Interviewer: The target is a phosphoribosyltransferase domain-containing protein from Chloroflexota: MRSWAFFNGPLRKALHRLKYSRDLALGEVLARPLYEMLHQLNWPIDLVTSVPMGVARRAERGYNQATLLAFPLSLASGMTFRSQALIKARDTRSQVGLNLTQRRENVSDAFLARSEIVNNKCILVVDDVTTSGATIEACAEALIKAGACQVFGLTLARAAINQV

The starting design is a 91-residue minibinder: SVIDILKKLMKLQRKVFIKFMKKNLKKKDYKESKKLIKKAKKKPSDKNYEKLLIRFLKVSKKYPNFFNFFAQQLLDNLGDEGQEAYKELFL

Computed backbone of the complex, before any changes:
């Protein structure tokens, strides 16, 4: 897993705008640094997907910020994109206030991957912000169980874990 | 074509679109959009879906959250066809 930057004031403001976005172009702008980073890493990626949002949050919000970042990234990189490669099979509680062990337990077995999409493929999983990487690790576990060859993680930012 | 893709999307997600619009659009815009959705369902001609597409693009310019919702529905539901529609409509 690689992150472009630590979560900070200017990046926090930019991600907040994406989350409440009035402009899809901001998602495309934020994909640029990820594209440059991905190009230098030279990972053998067959398929790009995003960390899925839970059904309740998806219904409330209507869209997933990770998808709106991941798809422009896939276009810039010339890679196949499949938002439905992963689903969130179990609702999880907020990770705010959880320590590293609690964050891992909170997301364990929360995701399922679709073997018909991911079998024998190297998968890039994209999220906007991570703290411990527990969510991307859980996604990777589900993808490997479904037959993925390798799984890579990429985020715009990694937030510091200040408590526990 | 984009019109054929919109027909497929409406068959799958018509109720989800109506629900989102009711929650997120001003009443006048919601009623106009719902009217065109219902008309296209009742008479699924290319002309009626062209009118619906033009309406959705207009709403997308006025309501950023509808733009994000519409883009998400294209990416989630129709595989490669949805992605091609996204490219054609928004790029």

Where do they meet?

Designer: Mostly along the binder's fourth and fifth helices. The fourth follows the target's Gly62–Asn64 loop and the helix carrying Thr67 and Phe71, while the fifth covers Phe71 and reaches the loop around Arg82. All structures and outcomes here are computed, with no experimental support. Each mutant is compared with the parent, the best design so far.

Interviewer: What happens with alanine in place of the binder's Gln83, in the fifth helix?

Designer: It ranks worse, and the model cannot place it reliably. Gln83 rests against the target's Phe71 and hydrogen-bonds to the backbone of Phe81. Alanine is probably too short for the packing and has no amide for the bond.

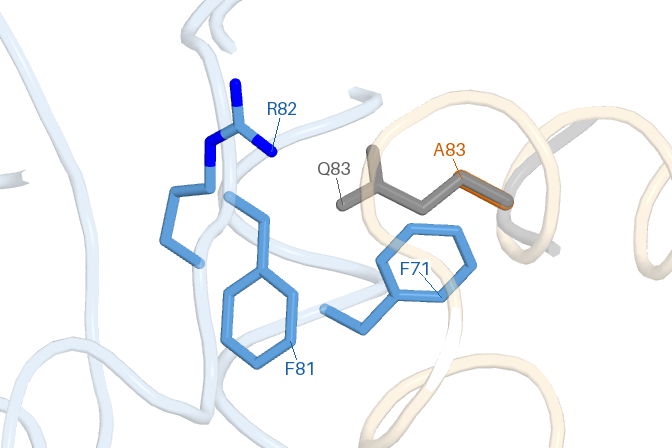
Alanine in place of Gln83 near the target's Phe71, Phe81 and Arg82, with the old side chain gray, the new one orange and target residues blue. In every panel, a dashed line is a polar contact in that particular model; only those that persist from model to model count as bonds in the text.

Interviewer: And tyrosine in place of the binder's Leu75, in the fourth helix?

Designer: This ranks lower too, with no dependable pose. Leucine lies against the target's Phe71 while its backbone bonds to Ser83. A large, rigid ring may not fit where the chains come so close.

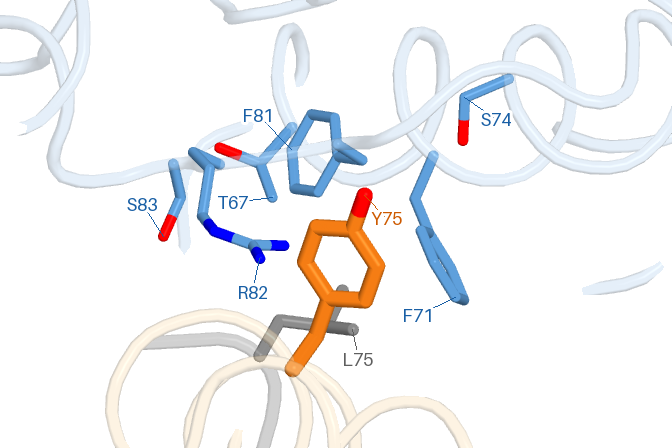
Tyrosine in place of Leu75, overlaid on the parent's pose near the target's Thr67, Phe71 and Ser83.

Interviewer: What about isoleucine in place of the binder's Phe20, with tyrosine in place of Asp76?

Designer: The pair is less likely to bind, by the model, and its placement is uncertain. Phe20, in the first helix, only grazes the target. Asp76, in the fourth, forms a salt bridge with the target's Arg58 and a hydrogen bond with Ser83. Losing that charge is a plausible cause, though either mutation could contribute.

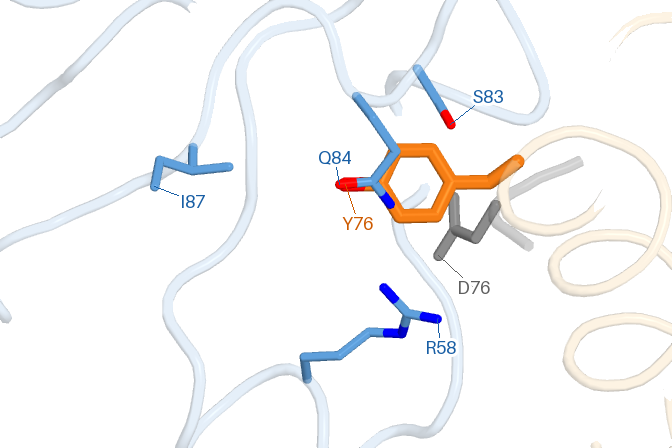
Tyrosine in place of Asp76, overlaid on the parent's pose near the target's Arg58, Ser83 and Gln84.

Interviewer: Suppose the binder's fourth helix has histidine in place of Phe69 and asparagine in place of Leu75.

Designer: Binding is predicted to be weaker, and no clear pose emerges. Phe69 covers the target's Gly62, and Leu75 meets its Phe71. Both replacements are more polar, which may weaken that packing.

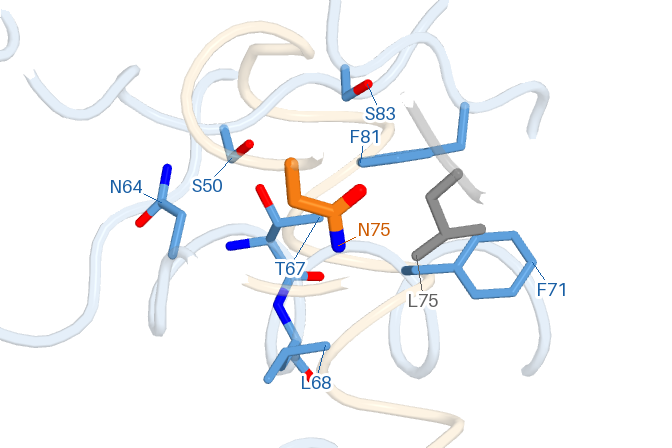
Asparagine in place of Leu75, overlaid on the parent's pose near the target's Thr67, Phe71 and Ser83.

Interviewer: How about threonine in place of the binder's Gln72, and arginine in place of Leu91 at its tail?

Designer: That ranks better and becomes the parent. Thr72, in the fourth helix, gives up glutamine's packing on the target's Arg58 and Thr67, but keeps Tyr63 and the backbone bond to Asn64, which it now also packs against. Leu91 hardly reaches the target, whereas the long, positive Arg91 pairs with its Glu28 and lies on its Leu75.

The pose shifts, bringing the binder's Leu75 onto the target's Thr67, and the binder's Asp76 trades its bond to Ser83 for one to Thr67. Either mutation could account for the gain.

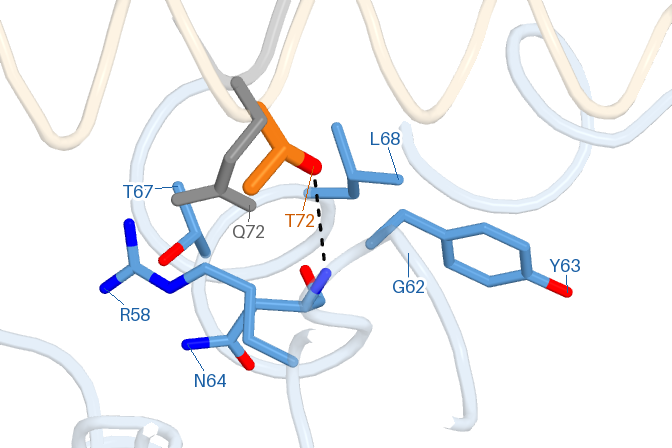
Threonine in place of Gln72 near the target's Arg58, Tyr63, Asn64 and Thr67.

Interviewer: From there, what of valine in place of the binder's Lys23 and leucine in place of Phe69?

Designer: The mutant ranks far lower and cannot be positioned with confidence. Lys23, in the first helix, only brushes the target's Glu60 in this parent. Valine removes a positive charge near that acid, and leucine removes the flat ring over Gly62. Either loss might matter.

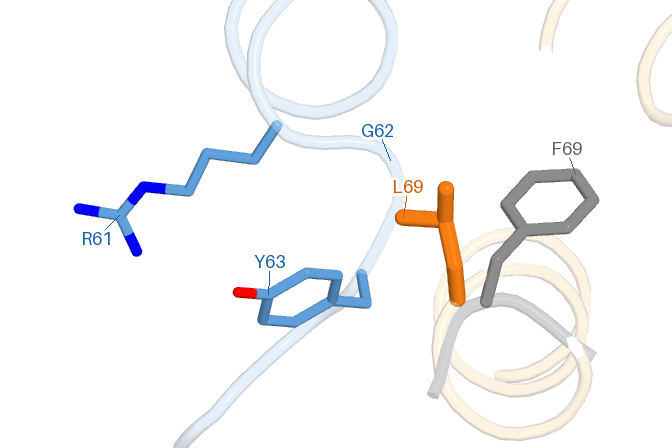
Leucine in place of Phe69, overlaid on the parent's pose near the target's Arg61, Gly62 and Tyr63.

Interviewer: And tryptophan in place of the binder's Asp76, with lysine in place of Arg91?

Designer: A much weaker binder is expected, with no trustworthy pose. Tryptophan puts a bulky ring where aspartate bonds to the target's Thr67. Lysine stays positive but may not match arginine's broad contact with Glu28.

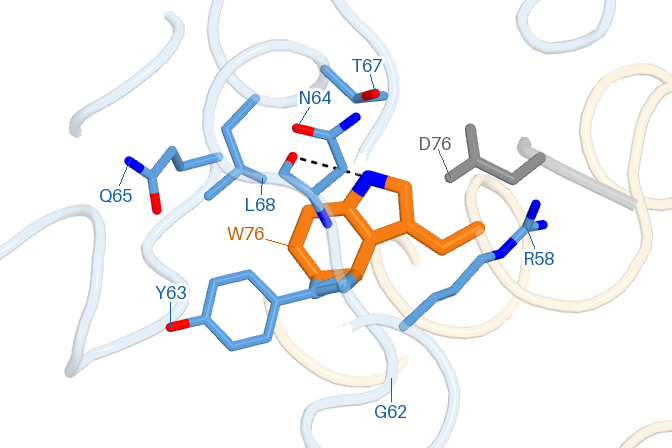
Tryptophan in place of Asp76 near the target's Arg58, Asn64 and Thr67.

Interviewer: What if the binder has glutamine in place of Phe69 and leucine in place of Lys87?

Designer: It ranks far worse, and its position is unresolved. The ring over the target's Gly62 goes, as does the long fifth-helix side chain lying on the target's Leu75. Leucine might seem suited to that nonpolar partner, but its own effect cannot be separated here.

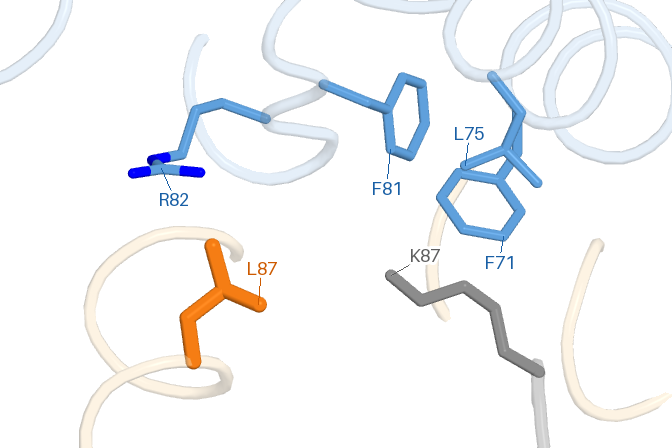
Leucine in place of Lys87, overlaid on the parent's pose near the target's Phe71 and Leu75.

Interviewer: What does glutamate in place of the binder's Asp76 do?

Designer: It is predicted to bind far more tightly and is carried forward. Aspartate hydrogen-bonds to the target's Thr67. Glutamate keeps that bond, packs on Thr67, bonds to Asn64 and forms a salt bridge with Arg58. The extra methylene seems to carry the same charge to a better spot among these polar groups.

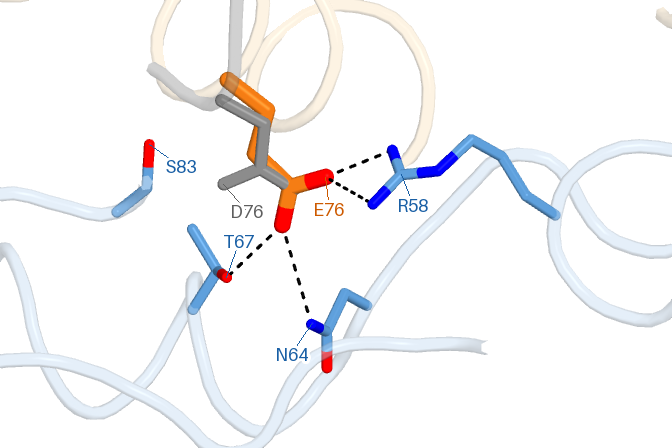
Glutamate in place of Asp76 near the target's Arg58, Asn64, Thr67 and Ser83.

Interviewer: Consider aspartate in place of Asn65 and alanine in place of Phe67, both in the binder's fourth helix.

Designer: Together they rank higher, giving a new parent. Asp65 settles against the target's Tyr63, which asparagine only skims. Phe67 sits on the target's Ala25 in the old parent, while alanine makes no lasting contact. The pose moves, the binder's Phe90 meets the target's Leu24, and the binder's Glu76 loses its salt bridge. Removing the ring may allow better seating, but neither mutation is isolated.

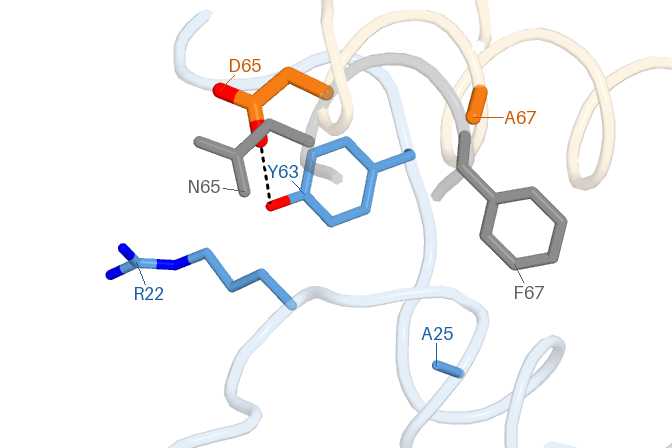
Alanine in place of Phe67 and aspartate in place of Asn65 near the target's Arg22, Ala25 and Tyr63.

Interviewer: And asparagine in place of the binder's Phe69?

Designer: That ranks lower. Asparagine still touches the target's Gly62 and adds a bond to its backbone, and the binder's Glu76 regains the bridge to Arg58. However, the binder's Lys23 loses a backbone bond to the target's Ala59. Glycine leaves the backbone exposed, and a broad ring may cover it better than a small amide does.

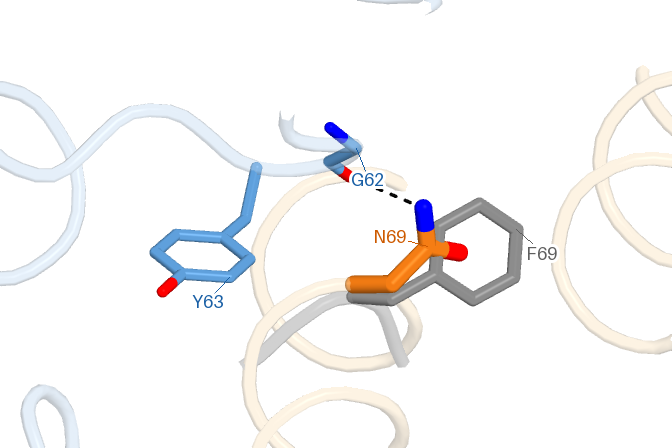
Asparagine in place of Phe69 near the target's Gly62 and Tyr63.

Interviewer: What about tryptophan in place of the binder's Asp65, with histidine in place of Glu76?

Designer: By the model, this is far less likely to bind. Tryptophan makes only glancing contact with the target's Ser21 and Tyr63, losing aspartate's packing. Histidine keeps much of glutamate's contact, including the bond to Thr67, but no longer hydrogen-bonds to Asn64. Both mutations also remove a negative charge, which may add to the cost.

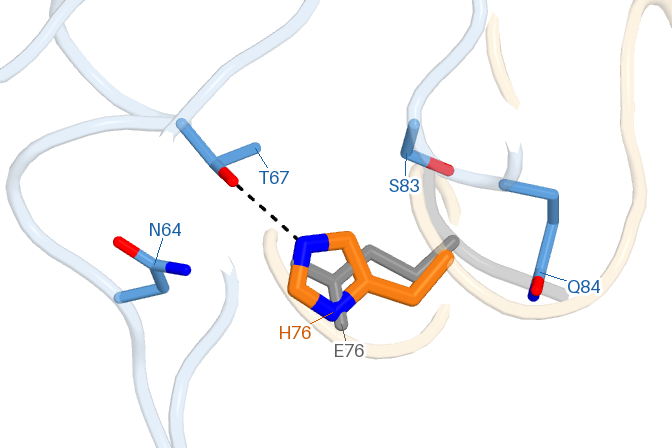
Histidine in place of Glu76 near the target's Asn64, Thr67, Ser83 and Gln84.

Interviewer: In the binder's fifth helix, what about lysine in place of Gln83 and tyrosine in place of Phe90?

Designer: The ranking is far worse, with no convincing pose. Lysine replaces the amide that bonds to the target's Phe81 backbone and puts a positive charge near Arg82. Tyrosine adds a hydroxyl to the ring that meets the target's Leu24.

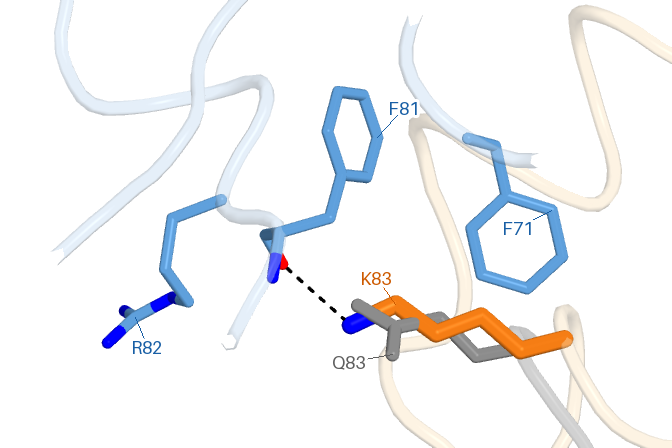
Lysine in place of Gln83 near the target's Phe71, Phe81 and Arg82.

Interviewer: And tyrosine in place of Phe90 alone?

Designer: It is expected to be a weaker binder. The ring still lies on the target's Leu24, so the contacts don't explain the drop, though a hydroxyl may be unwelcome beside leucine. The larger drop for the pair suggests that Lys83 does additional harm.

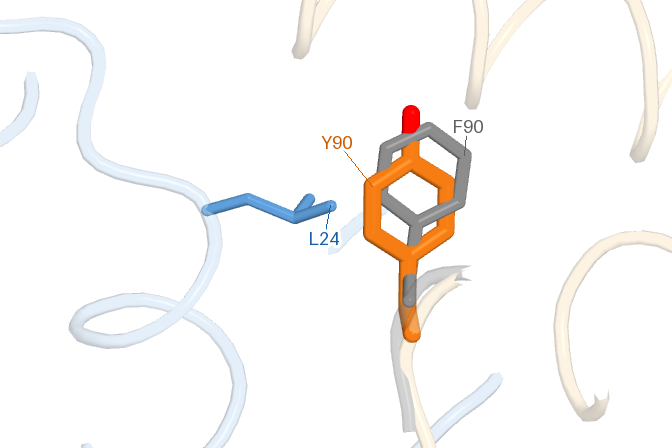
Tyrosine in place of Phe90 near the target's Leu24.

Interviewer: What if the binder goes back to glutamine in place of Thr72?

Designer: It ranks far lower. Glutamine still packs on the target's Tyr63 and Asn64 but loses the backbone bond to Asn64, and the binder's Leu75 loses its bond to Ser83. New contacts from the binder's Asn68 and Phe69 to Tyr63, and from Ala71 to Leu24, do not compensate. Glutamine does bond to Asn64 in the starting design, so compact threonine seems to suit this shifted pose in particular.

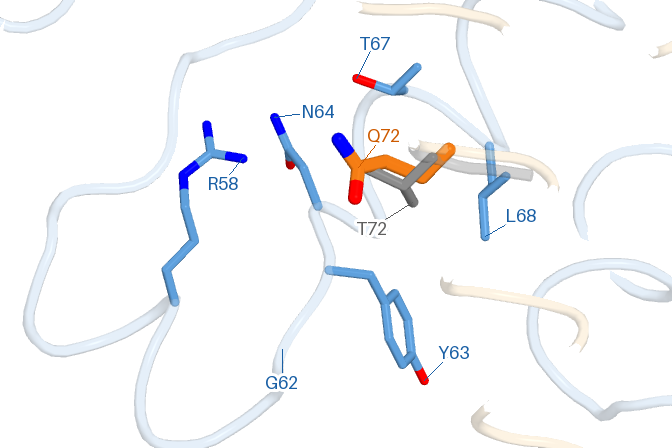
Glutamine in place of Thr72 near the target's Tyr63, Asn64 and Thr67.

Interviewer: How about glutamine in place of the binder's Glu76 and methionine in place of Arg91?

Designer: The model predicts weaker binding. Gln76 keeps the hydrogen bonds to the target's Asn64 and Thr67 but loses the packing on Thr67 and Ser83 and the backbone bond to Gln84. Met91 still lies on the target's Glu28 and Leu75, without a salt bridge. Similar shapes apparently cannot replace the charges, though which matters more is unclear.

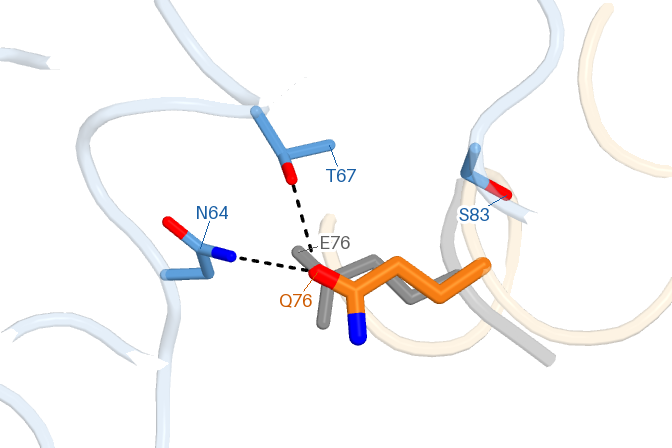
Glutamine in place of Glu76 near the target's Asn64, Thr67 and Ser83.

Interviewer: And threonine in place of the binder's Phe69, with lysine in place of Glu76?

Designer: This ranks far worse and has no reliable placement. Threonine offers little surface to cover the target's Gly62. Lysine reverses the charge near Arg58 and cannot accept hydrogen bonds as glutamate does. Both may contribute.

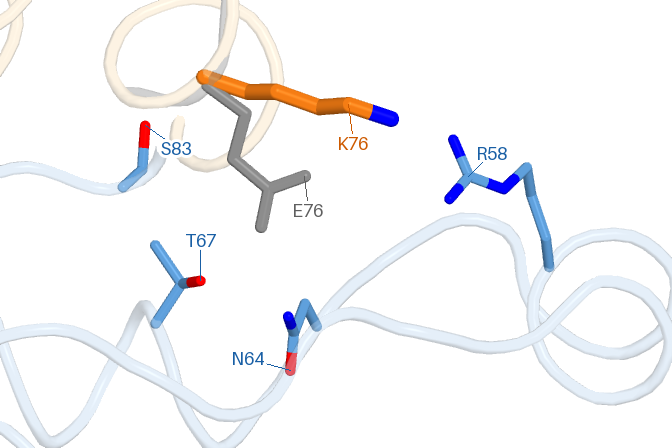
Lysine in place of Glu76, overlaid on the parent's pose near the target's Arg58, Asn64 and Thr67.

Interviewer: Which design comes out best overall?

Designer: The one carrying Asp65, Ala67, Thr72, Glu76 and Arg91. It ranks far better than the start, and its predicted interface is confident. Its sequence is: SVIDILKKLMKLQRKVFIKFMKKNLKKKDYKESKKLIKKAKKKPSDKNYEKLLIRFLKVSKKYPDFANFFATQLLENLGDEGQEAYKELFR

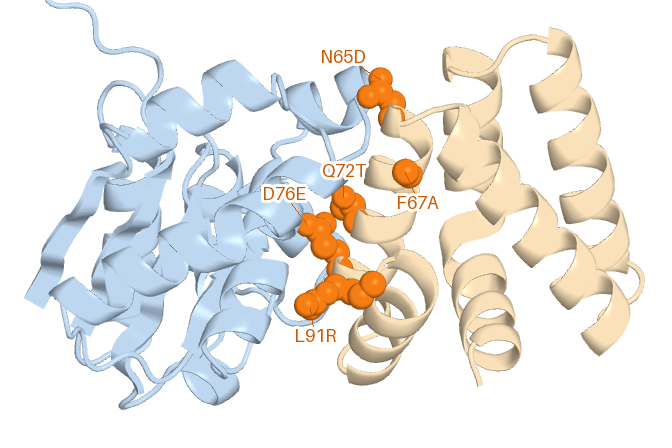
The final complex, with the target pale blue, the binder pale orange and side chains that differ from the start as orange spheres.

Interviewer: So what does this target want from a binder?

Designer: The predictions favor compact Thr72 against the target's Tyr63–Asn64 loop, and Glu76 reaching its Asn64 and Thr67. They also favor the binder's Gln83 amide by the target's Phe81 backbone, with the binder's Leu75 on Phe71, Phe69 over Gly62 and Phe90 on Leu24. Single mutations support each of these choices.

With less certainty, since they arrive in pairs, the predictions favor the binder's Arg91 opposite the target's Glu28, Asp65 by Tyr63, and a small residue at binder position 67. The binder's Lys23, Asn68, Asp80, Tyr86 and Lys87 complete the modelled interface, with Asp80 pairing with the target's Arg82.

On the binder, the predictions argue against rings or a positive charge at 76, tyrosine at 75 or 90, alanine or lysine at 83, and giving up the phenylalanine at 69. An added hydrogen bond or salt bridge is not enough to justify a mutation when it costs fit elsewhere.